Biochemist: How does a nanobody hold a surface where greasy side chains lie beside charged loops? Burying the first is favorable, but covering the second strips away water that needs replacing.

Structural biologist: That is the problem posed by this type II toxin-antitoxin system RelE/ParE family toxin from Robertmurraya. The structures and every rise or fall in binding are computed, with no measurement to confirm them.

Biochemist: The target sequence is: MEKILKQTEKKNKHLYSELIKKRQEIVNDPLIGTKLKGDLKEFRSLDFKFKGHELRICYAYYQEDNHVVFLYAGTRENFYDEVKRYVNR

The starting nanobody is: DVQLQESGGGLVQAGGSLRLSCAASGSISSLISMGWWRQAPGKEREFVARIVLRRFTRLADSVKGRFTISIDSAENTLALQMNRLKPEDTAVYYCFASNFGSYWGQGTQVTVSS

Here is the predicted structure of the unmutated complex.
Amino acid sequence: MEKILKQTEKKNKHLYSELIKKRQEIVNDPLIGTKLKGDLKEFRSLDFKFKGHELRICYAYYQEDNHVVFLYAGTRENFYDEVKRYVNR
Amino acid sequence: DVQLQESGGGLVQAGGSLRLSCAASGSISSLISMGWWRQAPGKEREFVARIVLRRFTRLADSVKGRFTISIDSAENTLALQMNRLKPEDTAVYYCFASNFGSYWGQGTQVTVSS
């Protein structure tokens, strides 16, 4: 996720600001995102709209020590394929 | 089911080092997270370290700077390098892993004498 944030900061300050806000919302309430299904069920996604586009943040939450790992942010299109590619690296 | 087997525990003087290993049945690359927890007598089990997707690491504040978690792909093992050990590090150390289920090892005793 940090690579995507760095690229977005350079290209679109408003999108960057929204991504930072959503990241903080997840940190404050890690259960806000919906659990994914199938082979991605250890992960959650938080869906939101920004300027007419549907975006998703994928993360993992480990409740035992309140640990959030941010994996991916992007558009709804190709989201599952991109997350699977990321997991299988 | 994934089976986990710890090794490397033992008795060590304060200030010394130990390296714990955890072998998994099957490829470690199929596991989403792995880590180490410990339990001292009369205390609750506590988090020590986690590695997620073989790359995102977290250490408990009490061991930060002294312990390192890593994966050895060639040996298909999770490792915990423990340096500058203190008597309060004395505990049974458990390997933990998850993908679609949770798996625990049997534990290995680490005893740090003063």

With each chain numbered sequentially, rather than by an antibody scheme, what touches what?

Structural biologist: The binder's CDR2 covers target strand residues Tyr62, His67, Val69 and Leu71, and reaches Tyr86 and Val87 in a helix. CDR1 and CDR3 meet the target's loop residues from Asp39 to Phe43, while the framework rests against its Glu64 and Asp65. Each design is compared with the parent sequence, the best so far.

Biochemist: Take Val52→Ile, Leu53→Gln and Arg58→Ile, all in CDR2.

Structural biologist: Val52 sits against target Tyr62 and Val69, and Leu53 against Leu71, Tyr86 and Val87. Arg58 lies on target His67 and holds Asp65 through a salt bridge and a hydrogen bond to its backbone. Computed binding goes down sharply. No reliable pose emerges, so the new contacts are unknown, but lost charge pairing and a polar amide on a greasy patch are plausible costs.

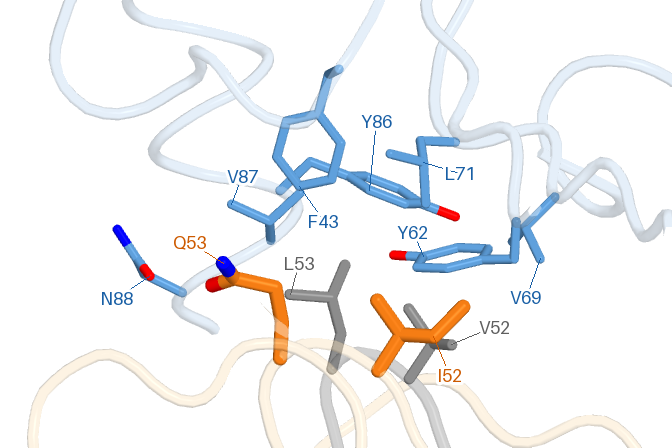
Binder changes Leu53→Gln and Val52→Ile, old side chains gray and new ones orange, with target residues including Tyr62, Val69 and Leu71 in blue. Dashes in these pictures mark polar contacts in a single prediction; the description keeps to bonds found in a majority of the models.

Biochemist: What about Arg54→Leu, Arg58→His and Ser102→Asp?

Structural biologist: Arg54 in CDR2 hydrogen-bonds to the target backbone at Val87 and Arg89, Arg58 pairs with target Asp65, and Ser102 in CDR3 has no lasting contact. The design comes out far behind in the prediction. Its placement is uncertain, though leucine's side chain cannot supply arginine's hydrogen bonds, which may contribute.

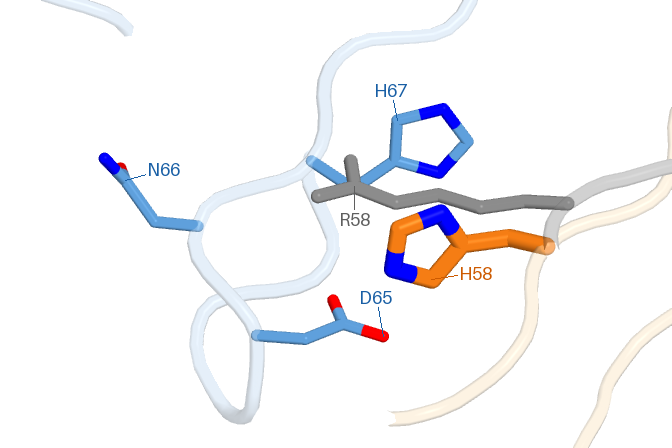
Binder Arg58→His beside target Asp65, Asn66 and His67.

Biochemist: And Leu53→Val, Phe56→Ser and Arg58→Tyr?

Structural biologist: Phe56 in CDR2 covers target Val69 and Leu71, sharing the latter with Leu53, while Arg58 holds target Asp65. Computed binding goes down, without a dependable pose. Two smaller side chains may leave the hydrophobic patch underfilled, but the charge at 58 disappears too.

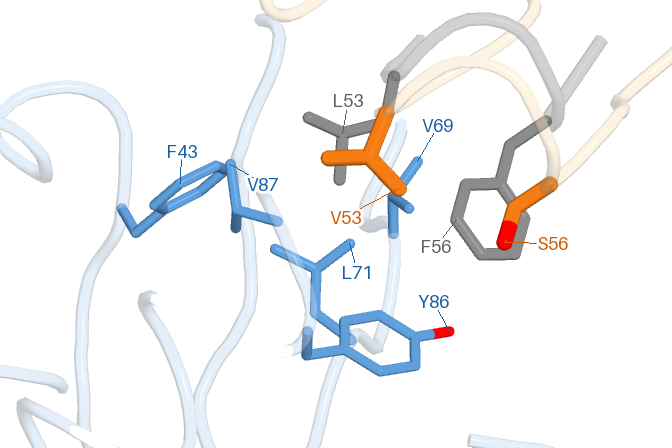
Binder Leu53→Val and Phe56→Ser near target Val69, Leu71, Tyr86 and Val87.

Biochemist: What does Arg50→Lys do alone?

Structural biologist: This CDR2 arginine leans on target Tyr62, forms a salt bridge with Asp65 and hydrogen-bonds to His67. Computed binding drops steeply, and the complex has no settled geometry. Lysine keeps the charge, so the flat guanidinium group, with its several hydrogen-bond donors, probably matters.

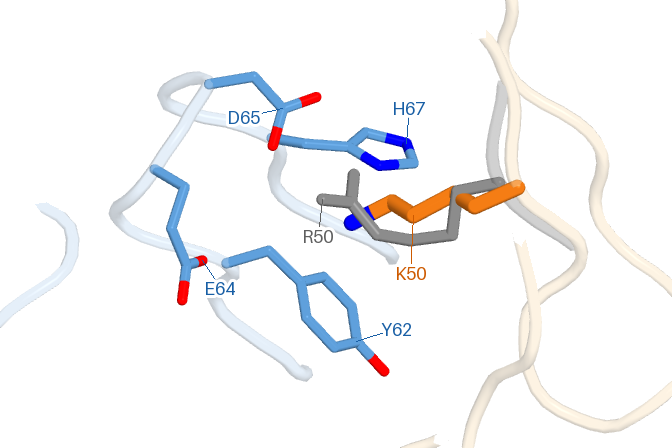
Binder Arg50→Lys, laid onto the parent's pose, with target Tyr62, Asp65 and His67.

Biochemist: How about Ser29→Asp with Arg58→His?

Structural biologist: Ser29 in CDR1 has no steady partner, whereas Arg58 engages target Asp65 and His67. This pair comes out behind in the prediction. No trustworthy structure shows why; a mostly neutral histidine and an added carboxylate may both suit these acidic loops poorly.

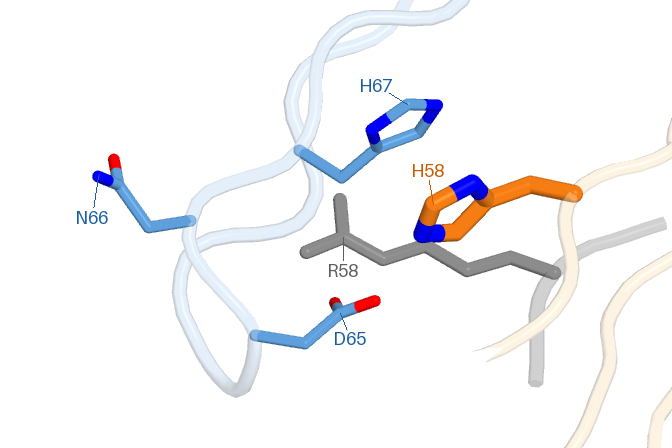
Binder Arg58→His with target Asp65, Asn66 and His67.

Biochemist: Consider Leu53→Phe and Phe100→Pro.

Structural biologist: Leu53 nestles among target Leu71, Tyr86 and Val87, and Phe100 in CDR3 rests on target Asp39 and Lys41. Computed binding goes down, leaving the contacts unresolved. The larger ring might crowd the patch, or proline might constrain CDR3.

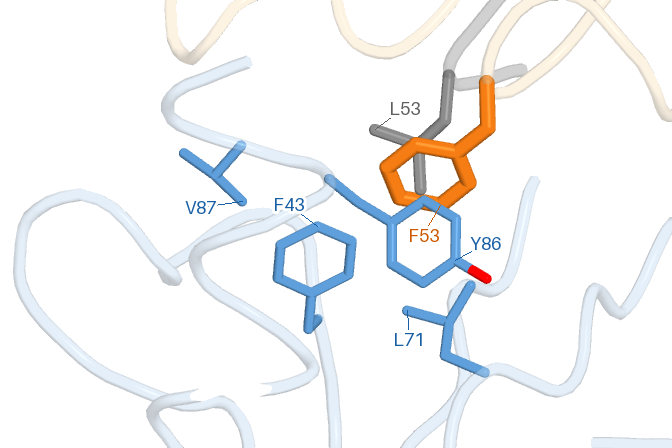
Binder Leu53→Phe among target Phe43, Leu71, Tyr86 and Val87.

Biochemist: What happens with Ser33→Ala and Ser98→Asp?

Structural biologist: Ser33 in CDR1 touches target Tyr62, and Ser98 in CDR3 hydrogen-bonds to target Glu42. The prediction puts this design behind. There is no firm pose, but repulsion between the new aspartate and Glu42 is a reasonable suspicion.

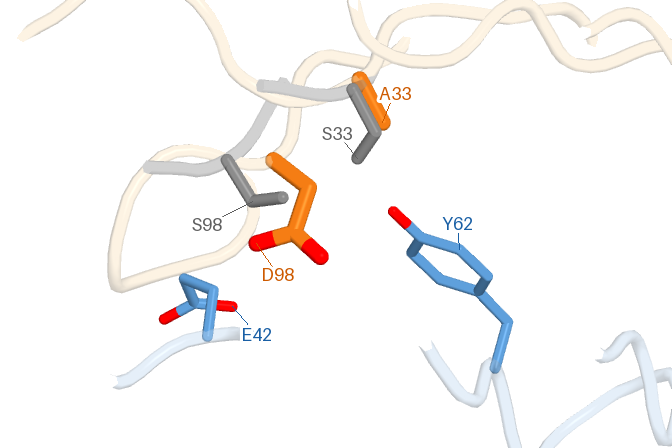
Binder Ser33→Ala and Ser98→Asp with target Glu42 and Tyr62.

Biochemist: And Arg54→Tyr by itself?

Structural biologist: The arginine bonds to the backbone of target Val87 and Arg89. Computed binding goes down a long way. Tyrosine cannot be placed reliably, but its single hydroxyl is probably a poor substitute for a positive donor group at a helix end, where carbonyls are exposed.

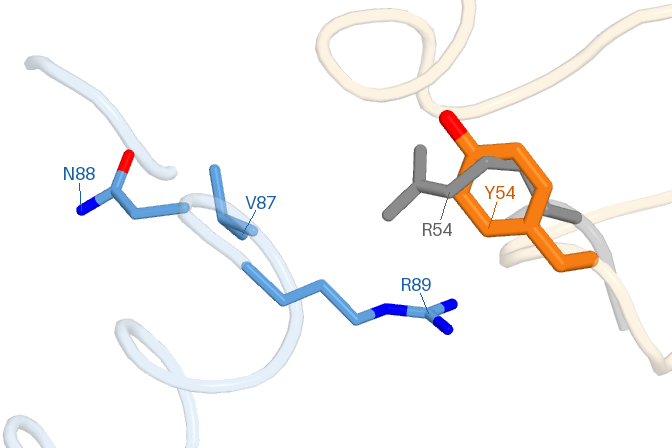
Binder Arg54→Tyr beside target Val87, Asn88 and Arg89.

Biochemist: What about Val52→Leu?

Structural biologist: Valine contacts target Tyr62 and Val69. Leucine comes out far behind in the prediction, with no convincing pose. Both are hydrophobic, which suggests that this spot selects for shape and has little room for a longer side chain.

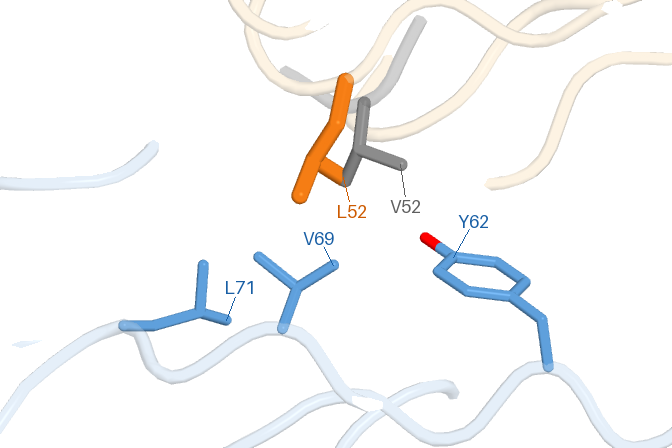
Binder Val52→Leu near target Tyr62, Val69 and Leu71.

Biochemist: Suppose the changes are Ser33→Asp, Leu53→Ile and Arg54→Asn.

Structural biologist: Ser33 meets target Tyr62, Leu53 the patch around target Leu71, and Arg54 the backbone at the target's helix end. Computed binding falls heavily. The arrangement is unclear and no single change can be blamed, although asparagine may be too short to reach arginine's partners.

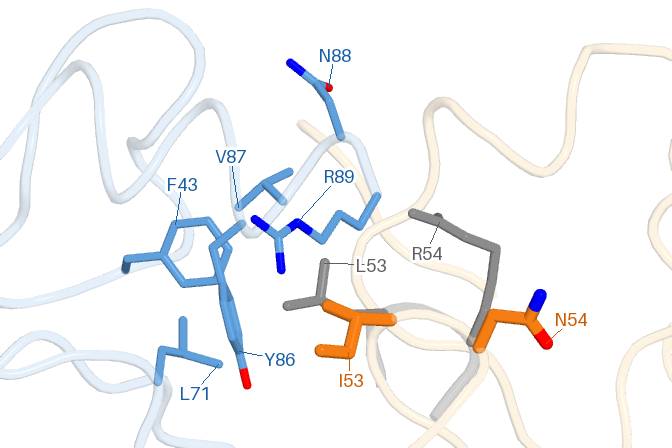
Binder Leu53→Ile and Arg54→Asn, laid onto the parent's pose, with target Leu71, Tyr86, Val87 and Arg89.

Biochemist: How do Arg58→Thr and Asn99→Tyr fare?

Structural biologist: Arg58 holds target Asp65 and His67, while Asn99 in CDR3 only grazes target Glu42. They come out far behind in the prediction, and the pose is indeterminate. Threonine may surrender the salt bridge without adding much packing, and tyrosine's bulk could disturb CDR3.

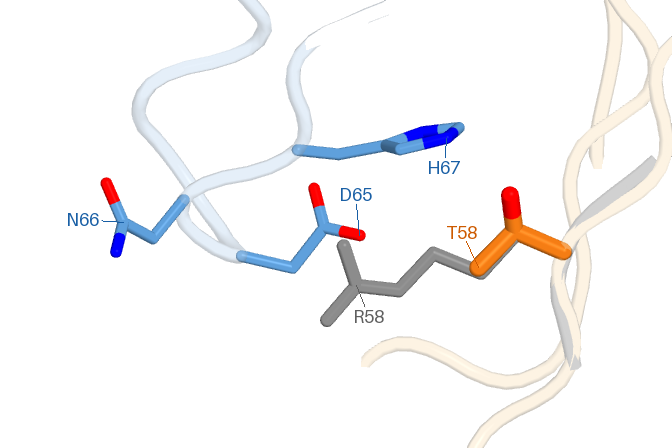
Binder Arg58→Thr, laid onto the parent's pose, beside target Asp65 and His67.

Biochemist: What about Phe56→Glu with Phe100→Leu?

Structural biologist: The first ring covers target Val69 and Leu71, the second Asp39 and Lys41. Computed binding stays about level, and the parent sequence is retained. Glu56 touches only Val69, Leu100 keeps both partners, and binder Arg50 loses its hydrogen bond to target His67. Neither ring seems essential, though opposing effects could cancel.

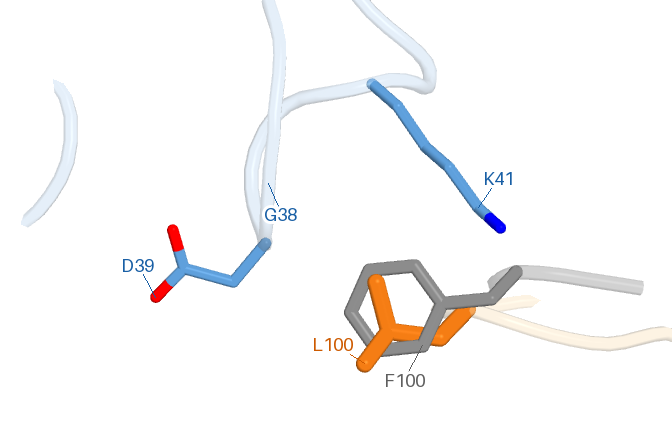
Binder Phe100→Leu with target Gly38, Asp39 and Lys41.

Biochemist: And Phe100→Ile alone?

Structural biologist: Again the ring starts against target Asp39 and Lys41. Computed binding goes up, and this becomes the parent sequence. Ile100 still touches Asp39 and makes a backbone hydrogen bond to Lys41. Perhaps the smaller side chain lets the main chain approach this polar loop.

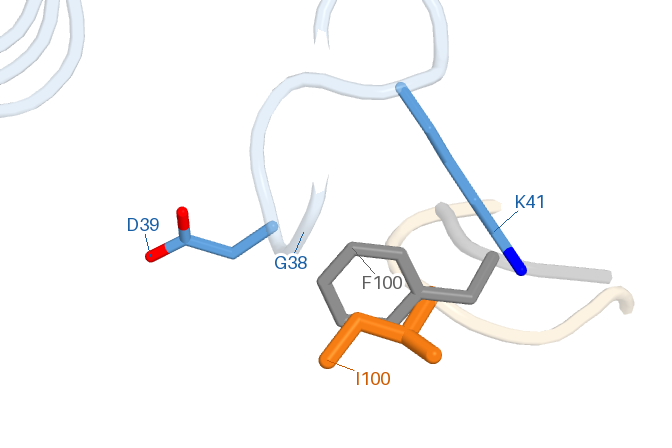
Binder Phe100→Ile with target Gly38, Asp39 and Lys41.

Biochemist: From there, what do Arg58→Phe and Ile100→Gly do?

Structural biologist: Arg58 still engages target Asp65 and His67, and Ile100 meets Asp39 and Lys41. The design comes out far behind in the prediction. Phe58 lies on target His67 and Val69, and the Gly100 backbone bonds to target Glu42. Beyond the salt bridge at 58, the binder loses hydrogen bonds from Arg50 to His67 and from Arg54 to the Val87 backbone. Together these losses may outweigh the gains.

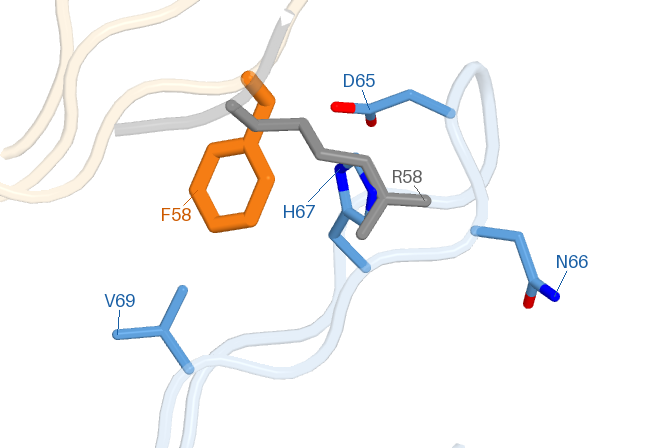
Binder Arg58→Phe near target Asp65, His67 and Val69.

Biochemist: What about Phe56→Ile with Ile100→Gly?

Structural biologist: Phe56 spans target Val69 and Leu71, while Ile100 has Asp39 and Lys41 as partners. The pair comes out ahead in the prediction, and both changes enter the parent sequence. Ile56 keeps Val69, the Gly100 backbone bonds to target Glu42, and binder Arg54 picks up a bond to the target's Arg89 backbone, as in the starting design. Glycine's flexibility may help CDR3 settle, but its share cannot be separated from isoleucine's.

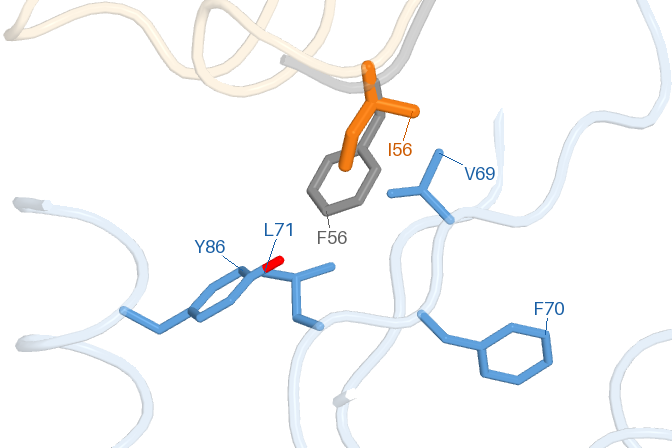
Binder Phe56→Ile near target Val69, Leu71 and Tyr86.

Biochemist: And Ser29→Leu, Thr57→Ile and Arg58→Phe?

Structural biologist: Neither Ser29 nor CDR2's Thr57 has a steady target contact, and Arg58 holds target Asp65 and His67. Computed binding goes up, so all three are kept. Leu29 and Ile57 also lack steady partners, while Phe58 covers target His67 and Val69. Binder Phe47 gains contact with His67, and the Asn99 backbone bonds to target Glu42. Hydrogen bonds from binder Ser33 to Glu42 and Arg50 to His67 disappear, as does a close approach of like charges between binder Arg55 and target Arg89. Extra packing may repay the lost salt bridge. Yet Phe58 has the same partners in a design that falls far behind, so its own contacts do not explain the difference.

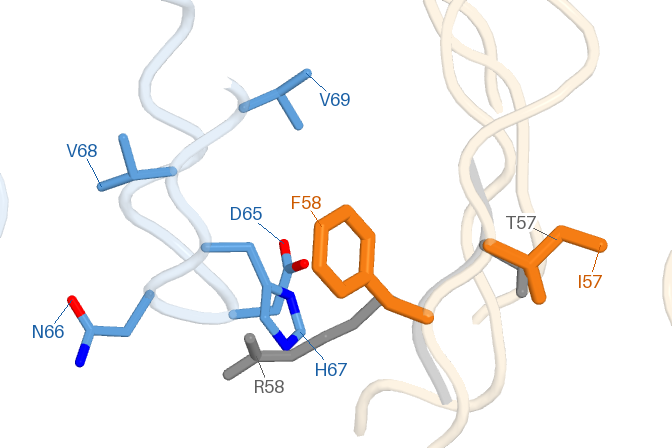
Binder Arg58→Phe and Thr57→Ile with target Asp65, His67 and Val69.

Biochemist: Which design is best overall?

Structural biologist: That one, which comes out far ahead of the start in the prediction and has a confidently modelled interface. It carries Ser29→Leu, Phe56→Ile, Thr57→Ile, Arg58→Phe and Phe100→Gly, giving: DVQLQESGGGLVQAGGSLRLSCAASGSILSLISMGWWRQAPGKEREFVARIVLRRIIFLADSVKGRFTISIDSAENTLALQMNRLKPEDTAVYYCFASNGGSYWGQGTQVTVSS

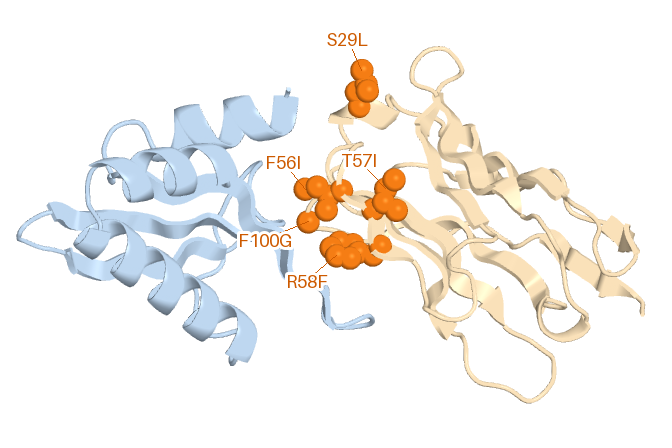
The final complex, with the target pale blue, the binder pale orange and side chains that differ from the start as orange spheres.

Biochemist: So what does this target want from a binder?

Structural biologist: The predictions favor a CDR2 that combines close hydrophobic fit with arginine anchors. Single changes give the clearest support: Arg50 against target Tyr62 and Asp65, compact Val52 against Tyr62 and Val69, and Arg54 at the backbone of Val87 and Arg89. Lysine, leucine and tyrosine, respectively, are substitutions to avoid. Leu53 also looks worth keeping, although it is only ever replaced alongside other changes.

Binder position 56 can meet target Val69 without a ring. Position 58 accommodates either arginine for target Asp65 or, with suitable accompanying changes, phenylalanine for His67 and Val69. In CDR3, the predictions favor isoleucine or, in combination, glycine at 100, with backbone hydrogen bonds to the target's Lys41 or Glu42. More tentatively, they favor keeping serine at binder positions 33 and 98 and avoiding added negative charge near target Glu42.